# Reshaping an antibody against acylphosphatase

Our target was an acylphosphatase from Planctomycetota: MQINNLYTINATFSGLVQGVGFRQSVLQIAQHFELKGRVKNLENGTVELIAEGYREKVDSFLKMVQNRFHNNITQLQVNVISSLGYVDYKIEY

Our starting binder was an antibody Fv: VH: QVQLQQSGPGLVKPSQTLSLTCTVAGGSIDDVYLYWSWIRQPAGKGLEWIGRITSTEITNYNPSLKSRVTISVDTSKNQFSLRLSSVTAEDTAVYYCARDGVTNEENYYGMDVWGKGTTVTVSS VL: AIRMTQSPSSLSASVGDRVTITCQASQDIRSNLNWYQQKPGKAPKLLIYVASKLQTGVPSRFSGSGFGTDFTFTISSLQPEDIATYYCQQLLSFPLTFGQGTKLEIK

In silico complex, binder last:
């Protein structure tokens, strides 16, 4: 029986991740994989995102973000959470 | 439950290549959320970050060692490795491998699981 | 590379004392700082991440604070098992760098 591949994550990125085009790239990559959610700069200097979709697409999205920003991301935290009902992907301020 | 098991020789001659391996037990190295790191500590001194690798072979190296260091990963053996070429006495240290990152069950950053260390002596 | 300077390099204190160790970064690292404990003969253990957040299973007598360049690590009531060397680490940018360490002894 295939496990349900649809899920939602909350991911927090640490390092030199603000002011480097990170949120815009996340938006573009998330739209490519047809994911829902949002990405936001936090006051502590991190970037937080929510991404929802098929498990395989969420994993591919994370791999692509990590590859593109591998010199910027020093730490990554990911939590699986309940769906929050996003209908598109957006940058939040 | 995750443990890091280190292996490799403790004595290396000058100008040779230091080679160490770290095996992940109780978990998978093939995890998109994690980084696998090497750190060293000369006797009685502080910690020096050597570099890290992901399961997809993306690396970051300390520039002070970049010309001599290679970190690699073998997901089929659940292992990652360190090679440090052209060693000198200044490379004598305890070498640690570490898991760097976060799992779904705990919210933490940094090097939360460490190997026990391998003492490497570079001597004629 | 970002330099991390700890003060003091060593200290002695009595059981029950409040112990304070400081760490200064050579540039603004915001909250990208961890604290580690290393007991003699053992690998380091993560205590504090993101400057002030306590790792799971770490006693509440340990705490951290700070933002930018100046950071403080505190043991509110020193216990005998806290004999160790303590390290800060910046995680803003590569290379990741540690402070030189603070050796804590019990009188």
């Amino acid at each position: 029986m295939q496990i349900n591949n649809l899920y939602t994550i909350n991911a927090t990125f640490s390092g030199l991740v603000q002011g480097v085009g990170f949120r815009q790239s996340v938006l573009q990559i998330a739209q490519h994989f047809e994911l829902k959610g949002r990405v936001k700069n936090l006051e502590n200097g991190t970037v937080e995102l929510i991404a929802e979709g098929y498990r395989e697409k969420v994993d591919s999205f994370l791999k692509m973000v990590q590859n593109r920003f591998h010199n910027n991301i020093t730490q990554l935290q990911v939590n699986v959470i309940s769906s929050l009902g996003y209908v598109d992907y957006k940058i939040e301020y | 439950q995750v443990q890091l098991q280190q292996s490799g020789p403790g004595l290396v001659k000058p100008s040779q290549t230091l080679s160490l391996t770290c095996t992940v037990a109780g978990g998978s190295i093939d995890d998109v959320y994690l980084y696998w790191s090497w750190i060293r500590q000369p006797a009685g001194k502080g910690l020096e970050w050597i570099g890290r690798i992901t399961s997809t072979e993306i690396t970051n190296y300390n520039p002070s060692l970049k010309s001599r260091v290679t970190i690699s990963v073998d997901t089929s053996k659940n292992q990652f490795s360190l090679r440090l070429s052209s060693v000198t006495a200044e490379d004598t240290a305890v070498y640690y491998c570490a898991r760097d990152g976060v799992t779904n069950e705990e919210n933490y950053y940094g090097m939360d699981v460490w190997g026990k260390g391998t003492t490497v002596t570079v001597s004629s | 590379a970002i330099r991390m300077t700890q003060s003091p390099s060593s200290l002695s204190a009595s059981v029950g004392d409040r112990v304070t160790i400081t760490c200064q970064a050579s540039q603004d690292i915001r909250s990208n700082l961890n604290w580690y404990q290393q007991k003699p003969g053992k690998a380091p253990k993560l205590l504090i991440y993101v400057a002030s957040k306590l790792q799971t299973g770490v006693p509440s007598r340990f705490s951290g604070s700070g933002f930018g360049t100046d950071f403080t690590f505190t043991i509110s009531s020193l216990q005998p098992e806290d004999i160790a060397t303590y390290y800060c680490q910046q995680l803003l940018s590569f290379p990741l760098t540690f402070g030189q360490g603070t050796k804590l002894e019990i009188k």

Let us begin with the site. The heavy chain (HC) met a helical stretch of the target, from Leu62 to Asn71, and the strand running from Thr74 to Asn79. The light chain (LC) shared that strand and reached the target's Leu16 and Gly45. Antibody residues carry HC or LC throughout, unprefixed residues belong to the target, and numbering is sequential along each chain.

Every structure and outcome here came from computation, with nothing measured. Each mutant was built on, and compared with, the best design so far, which we will call the baseline.

## 1. HC Tyr33Ile + LC Leu96Ile

For this mutant, predicted binding deteriorated sharply. HC Tyr33 had hydrogen-bonded to Tyr7 and rested against Leu62 and Val78, while LC Leu96 had leaned on Thr74. Afterwards, the antibody could not be placed reliably. Isoleucine lacks tyrosine's ring and hydroxyl and branches earlier than leucine, so either replacement could have spoiled the fit.

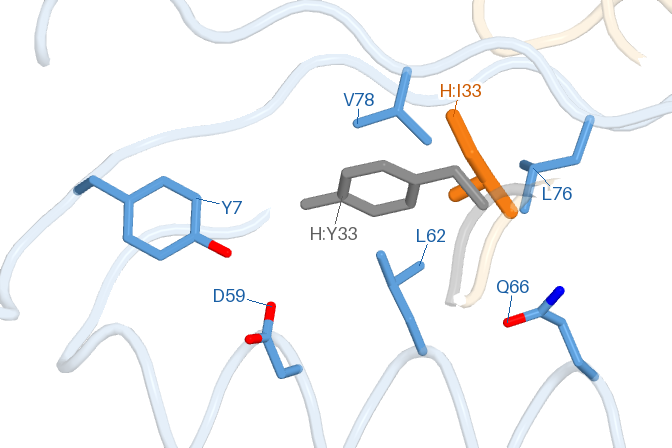
HC Tyr33Ile is shown near Tyr7, Leu62 and Val78, with the old side chain gray, the new one orange and target residues blue. Each close-up shows one of several predicted models, with close polar atoms joined by dashes; the description keeps to bonds found in a majority of the models.

## 2. HC Tyr35Phe

Versus the baseline, this mutant was predicted to be a far weaker binder. HC Tyr35 had only grazed Gln66, Ile73 and Leu76, yet removing its hydroxyl left no trustworthy model of the complex. Such faint contacts do not explain so large an effect, although the hydroxyl may have suited a polar spot near Gln66.

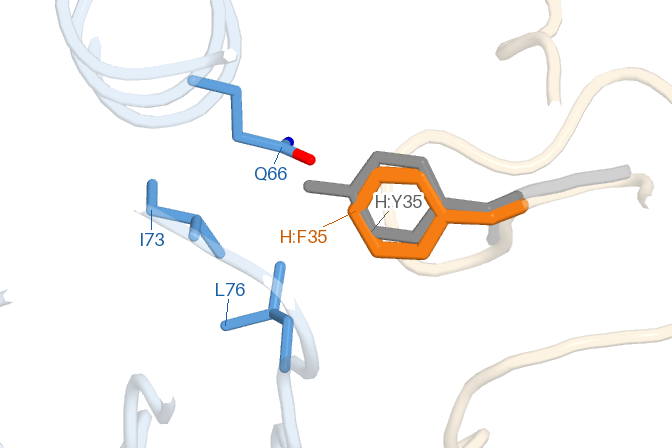
HC Tyr35Phe is shown beside Gln66, Ile73 and Leu76.

## 3. HC Glu106Asn + LC Asn32Tyr

In this mutant, the modelled association was about as strong as in the baseline. HC position 106 had no lasting target contact in either form. LC Asn32 had brushed Ser14 and Gly15, and the larger tyrosine settled against both, plus Thr46. Meanwhile, HC Tyr109 lost its packing against Gln77. Gain and loss may have cancelled, and neither replacement was kept.

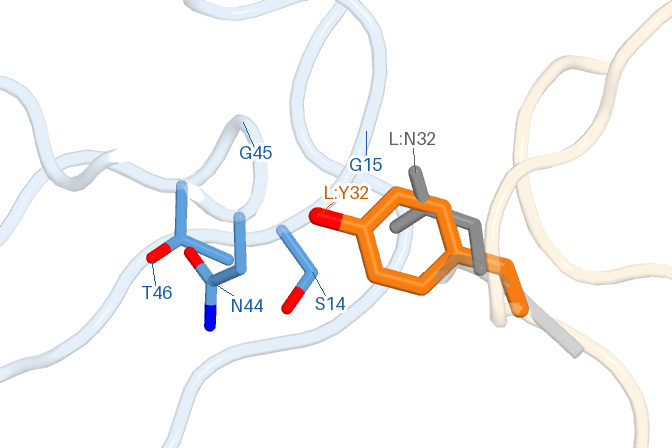
LC Asn32Tyr appears with Ser14, Gly15 and Thr46.

## 4. LC Ser31Lys

Here we had LC Ser31Lys, which appeared to leave predicted binding essentially unaffected. The serine had just reached Asn44, and the lysine found no consistent partner. A flexible positive side chain seemingly had little to offer here, and the baseline stood.

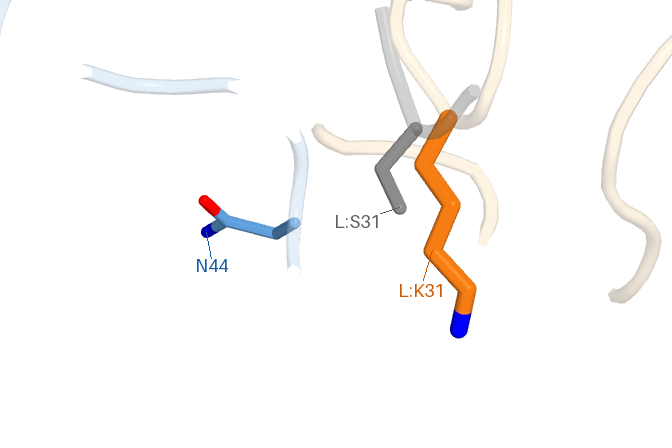
LC Ser31Lys is shown near Asn44.

## 5. HC Arg52Pro + LC Leu91Phe

With this pair, computed binding fell steeply. HC Arg52 had hydrogen-bonded to the backbone of His70, Ile73 and Thr74. LC Leu91 had bonded to Thr74 through its own backbone and lain against Gln75. The mutant gave no dependable arrangement to inspect. Proline cannot supply arginine's hydrogen bonds, and phenylalanine may have crowded the strand, but we cannot separate the effects.

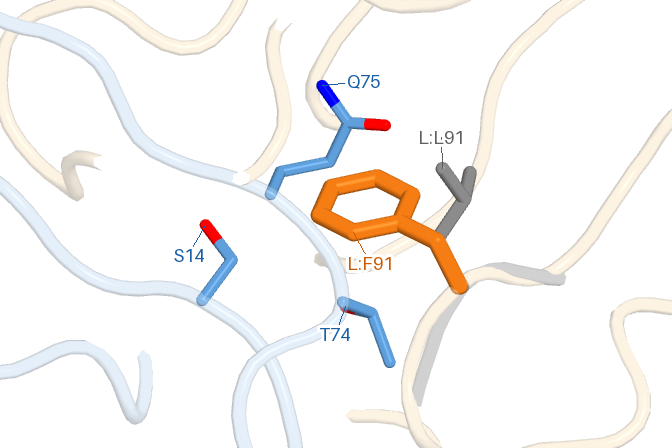
LC Leu91Phe appears alongside Ser14, Thr74 and Gln75.

## 6. HC Tyr109Glu + LC Leu92Phe

Against the baseline, this mutant was expected to bind much more weakly. HC Tyr109 had covered Gln75 and Gln77, while LC Leu92 had held Leu16 through both packing and a backbone-to-backbone hydrogen bond. The new complex was too uncertain to read. Trading an aromatic surface for a charge could have hurt, as could a rigid ring beside Leu16.

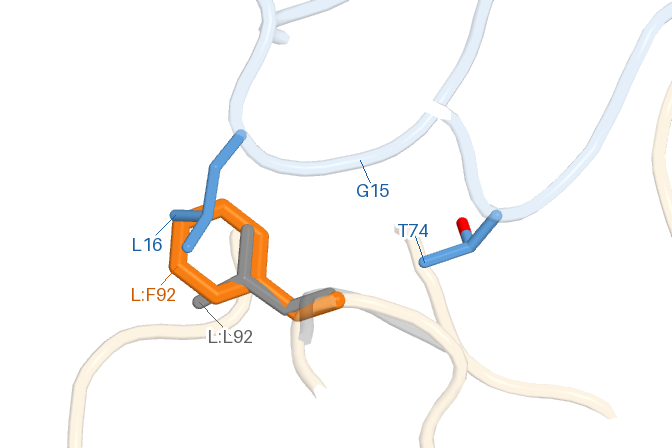
LC Leu92Phe is shown with Gly15, Leu16 and Thr74.

## 7. HC Tyr109Arg + LC Phe94Asn

In this mutant, the predicted hold on the target was far weaker than in the baseline. Two rings went at once: HC Tyr109 from Gln75 and Gln77, and LC Phe94 from Asn71 and Thr74. No convincing placement remained. Even polar residues offer surfaces for a ring to lie on, and losing either ring may have mattered.

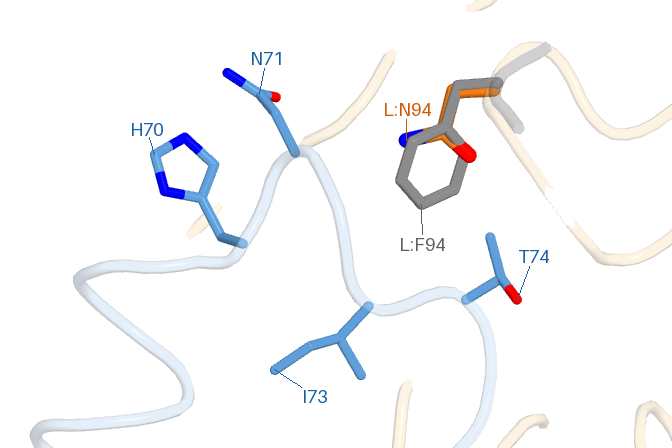
LC Phe94Asn is shown among His70, Asn71, Ile73 and Thr74.

## 8. LC Leu92Gly

Modelled on its own, LC Leu92Gly appeared to impair binding. The leucine had met Leu16 with both backbone and side chain, whereas the glycine mutant's position on the target was uncertain. Glycine can still make backbone hydrogen bonds, so the likelier costs were lost hydrophobic packing and a looser loop.

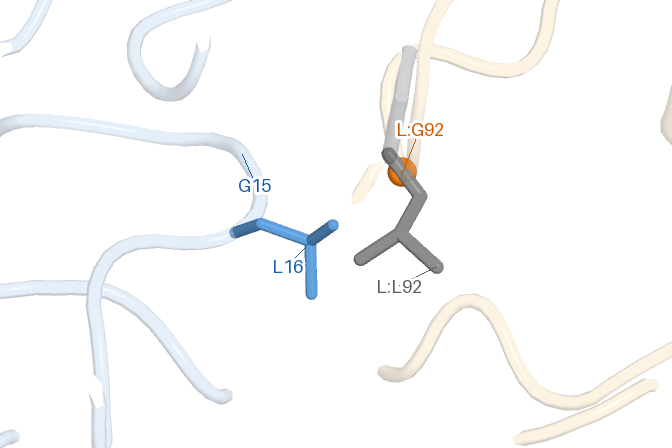
LC Leu92Gly appears next to Gly15 and Leu16.

## 9. HC Arg52Thr

For HC Arg52Thr, predicted binding worsened greatly. This time the arginine was replaced alone, and that sufficed to leave the complex unresolved. Threonine is polar, but it was probably too short to reach the backbone of His70, Ile73 and Thr74, which arginine's long, forked side chain had spanned. Our baseline was still the starting antibody.

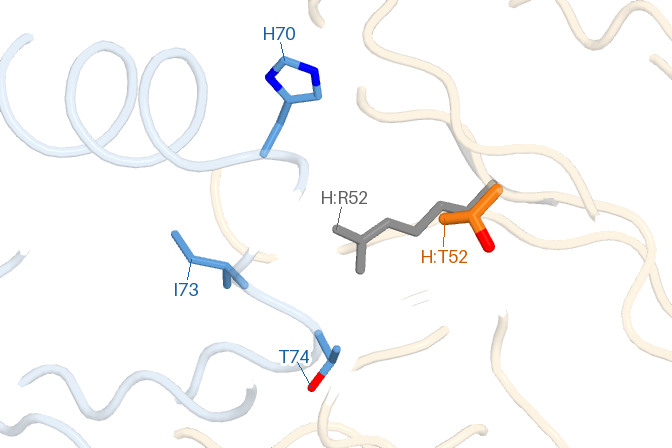
HC Arg52Thr is shown facing His70, Ile73 and Thr74.

## 10. HC Ser55Asp

Versus the baseline, this mutant was predicted to be the stronger binder. The serine had made no sustained contact, but the aspartate formed a salt bridge with Lys63 on the helix. That charge pairing presumably outweighed the packing lost between HC Ile58 and Asn67. The replacement was carried forward.

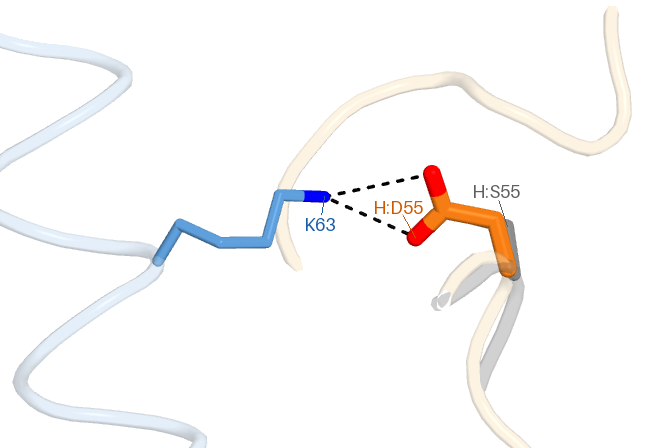
HC Ser55Asp is shown with Lys63.

## 11. HC Tyr33Leu + LC Ser31Asn

In this mutant, computed binding was much weaker than in the new baseline. There, HC Tyr33 had hydrogen-bonded to Asp59 and nestled against Leu62 and Val78, while LC Ser31 had touched Asn44. The mutant's contacts could not be assigned with confidence. As in mutant 1, suspicion fell on losing the tyrosine, but a second replacement again clouded the comparison.

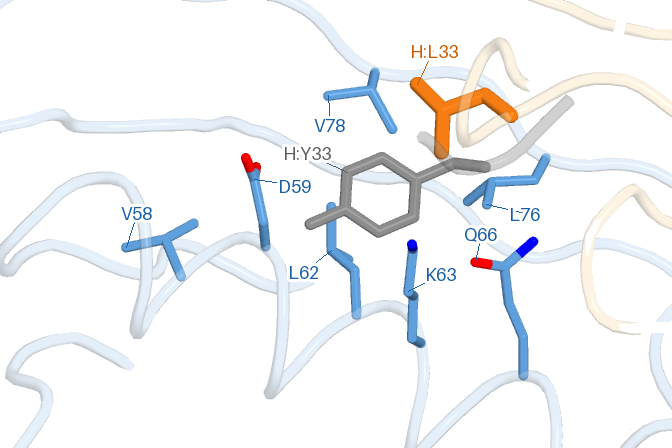
HC Tyr33Leu appears amid Asp59, Leu62, Lys63 and Val78.

## 12. HC Glu105Thr

Next came HC Glu105Thr, which appeared to enhance modelled binding. Neither residue engaged the target steadily, so the contacts offered no explanation. Removing a negative charge, or changing the loop's preferred shape, might have helped. This mutant became the baseline.

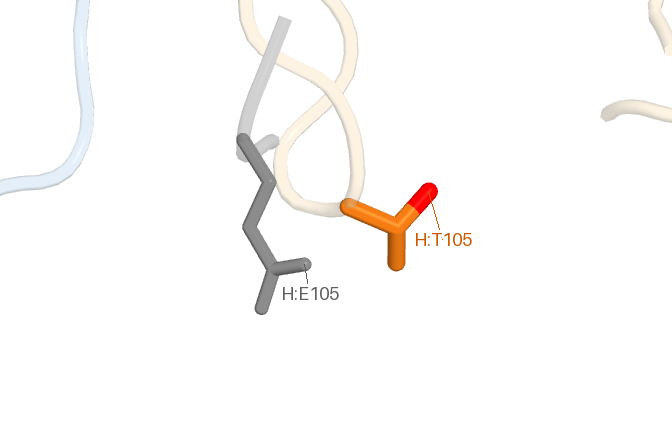
HC Glu105Thr is shown with no target residue near enough to draw.

## 13. HC Thr54Phe + HC Thr103Phe

For this pair, predicted binding improved. Neither threonine had held on to the target. Now HC Phe54 lay against Gln66, and HC Phe103 covered Val78 and Val80, a natural hydrophobic match for a ring.

Notice that other residues responded too. HC Tyr35 gained a hydrogen bond to Gln66, HC Asp55 added packing against Lys63, and HC Asn104 paired its backbone with that of Val78. We cannot credit either phenylalanine alone, and both were kept.

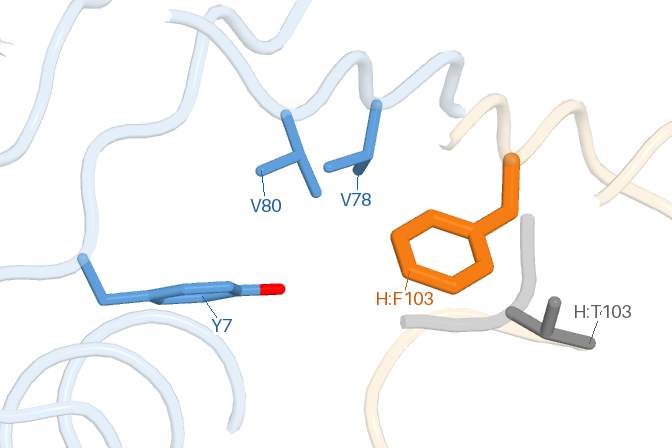
HC Thr103Phe is shown near Tyr7, Val78 and Val80.

## 14. LC Asn34Ser

Compared with the baseline, this mutant was expected to be the weaker binder. LC Asn34 had hydrogen-bonded to Gln75, which the serine scarcely reached. Both side chains can make hydrogen bonds, so length was probably what counted. The asparagine stayed.

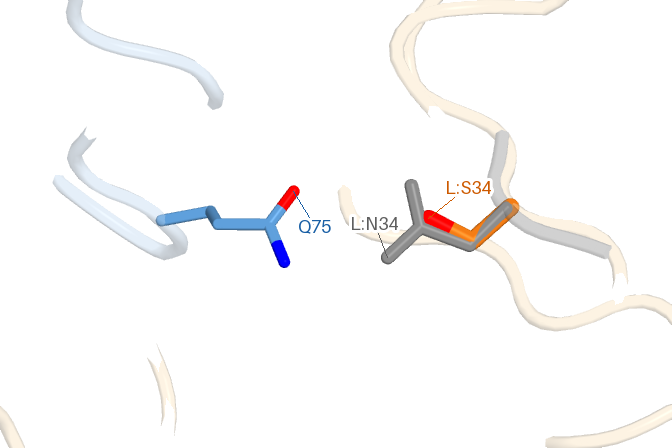
LC Asn34Ser appears beside Gln75.

## 15. HC Tyr33Phe + HC Asp55Phe

In this mutant, the modelled interaction was far weaker than in the baseline. HC Phe33 still sat against Leu62 and Val78, but without the hydroxyl it lost the hydrogen bonds to Tyr7 and Asp59. HC Phe55 still touched Lys63, but gave up the salt bridge and a hydrogen bond to Asn67.

Farther away, backbone bonds vanished from HC Val102 to Leu76 and Val78, and from HC Asn104 to Val78. New contacts from HC Val32 to Leu62, and from HC Thr56 to Lys63 and Asn67, did not compensate. Packing apparently could not stand in for the lost polar bonds, though each replacement's share remained unknown.

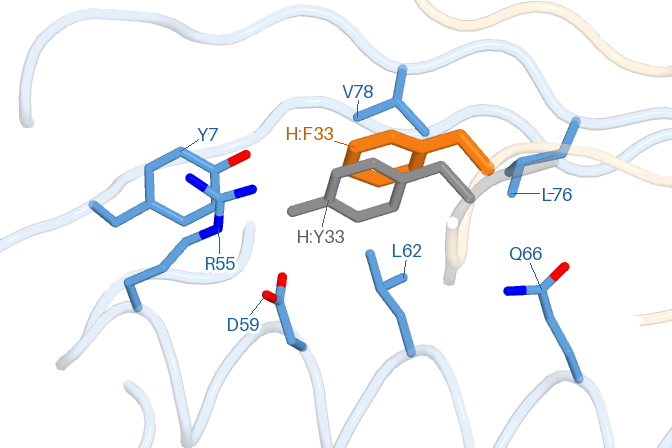
HC Tyr33Phe is shown with Tyr7, Asp59, Leu62 and Val78.

## 16. HC Leu34Tyr + LC Ser31Gly

Modelled together, these replacements appeared to strengthen binding. HC position 34 had no persistent target contact before or after. LC Gly31 retained the backbone-to-backbone bond with Asn44, while shedding the serine's packing and additional hydrogen bond there. The contacts did not account for the gain, and either replacement may have helped its loop settle. Both were kept.

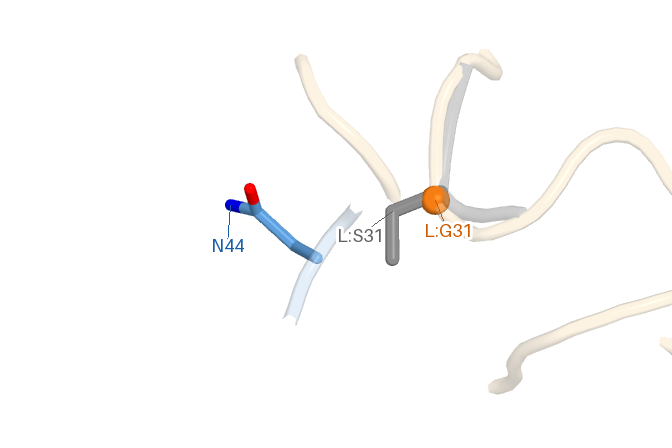
LC Ser31Gly is shown next to Asn44.

## What this target wants from a binder

Mutant 16 was the best design overall, predicted to bind far better than the start, with a confidently modelled interface. It carried HC Leu34Tyr + HC Thr54Phe + HC Ser55Asp + HC Thr103Phe + HC Glu105Thr + LC Ser31Gly.

Its sequence was: VH: QVQLQQSGPGLVKPSQTLSLTCTVAGGSIDDVYYYWSWIRQPAGKGLEWIGRIFDTEITNYNPSLKSRVTISVDTSKNQFSLRLSSVTAEDTAVYYCARDGVFNTENYYGMDVWGKGTTVTVSS VL: AIRMTQSPSSLSASVGDRVTITCQASQDIRGNLNWYQQKPGKAPKLLIYVASKLQTGVPSRFSGSGFGTDFTFTISSLQPEDIATYYCQQLLSFPLTFGQGTKLEIK

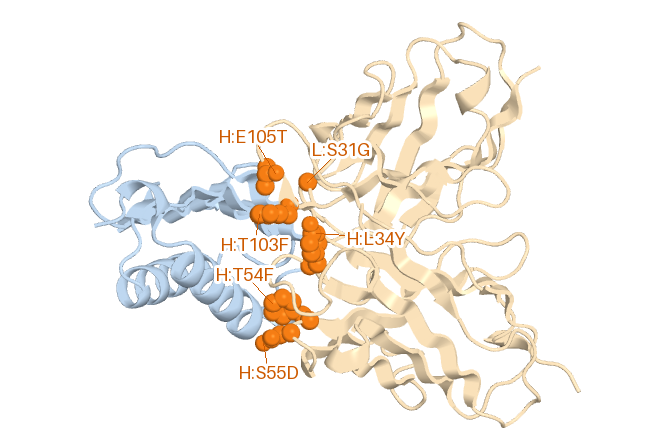
The whole final complex is shown with the target pale blue, the binder pale orange and side chains that differ from the start as orange spheres.

So what should we take away? Along the helical stretch, the predictions favored specific polar partners: a long hydrogen-bond donor at HC Arg52 for the target backbone, and a negative charge at HC Asp55 for Lys63. They also favored tyrosines, with HC Tyr35 bonding to Gln66, and HC Tyr33 bonding to Tyr7 and Asp59 while covering Leu62 and Val78.

Along the strand, they favored backbone pairing through HC Val102 and HC Asn104, and an amide at LC Asn34 that reached Gln75. The rings of HC Phe103, over Val78 and Val80, and HC Phe54, back at Gln66, were supported as a pair. On the light chain side, the preferred design kept hydrophobic LC Leu92 against Leu16 and gathered LC Leu91, LC Phe94 and LC Leu96 around Thr74, although those three were only ever replaced in double mutants.

The predictions argued most directly against shortening HC Arg52, LC Asn34 or LC Leu92, and against removing the hydroxyl of HC Tyr35. Every double mutant that replaced HC Tyr33 or HC Tyr109 also fared badly, though the latter was not among the final contacts. Overall, they favored preserving the established contacts and adding complementary charge or packing from nearby positions that had not yet engaged the target.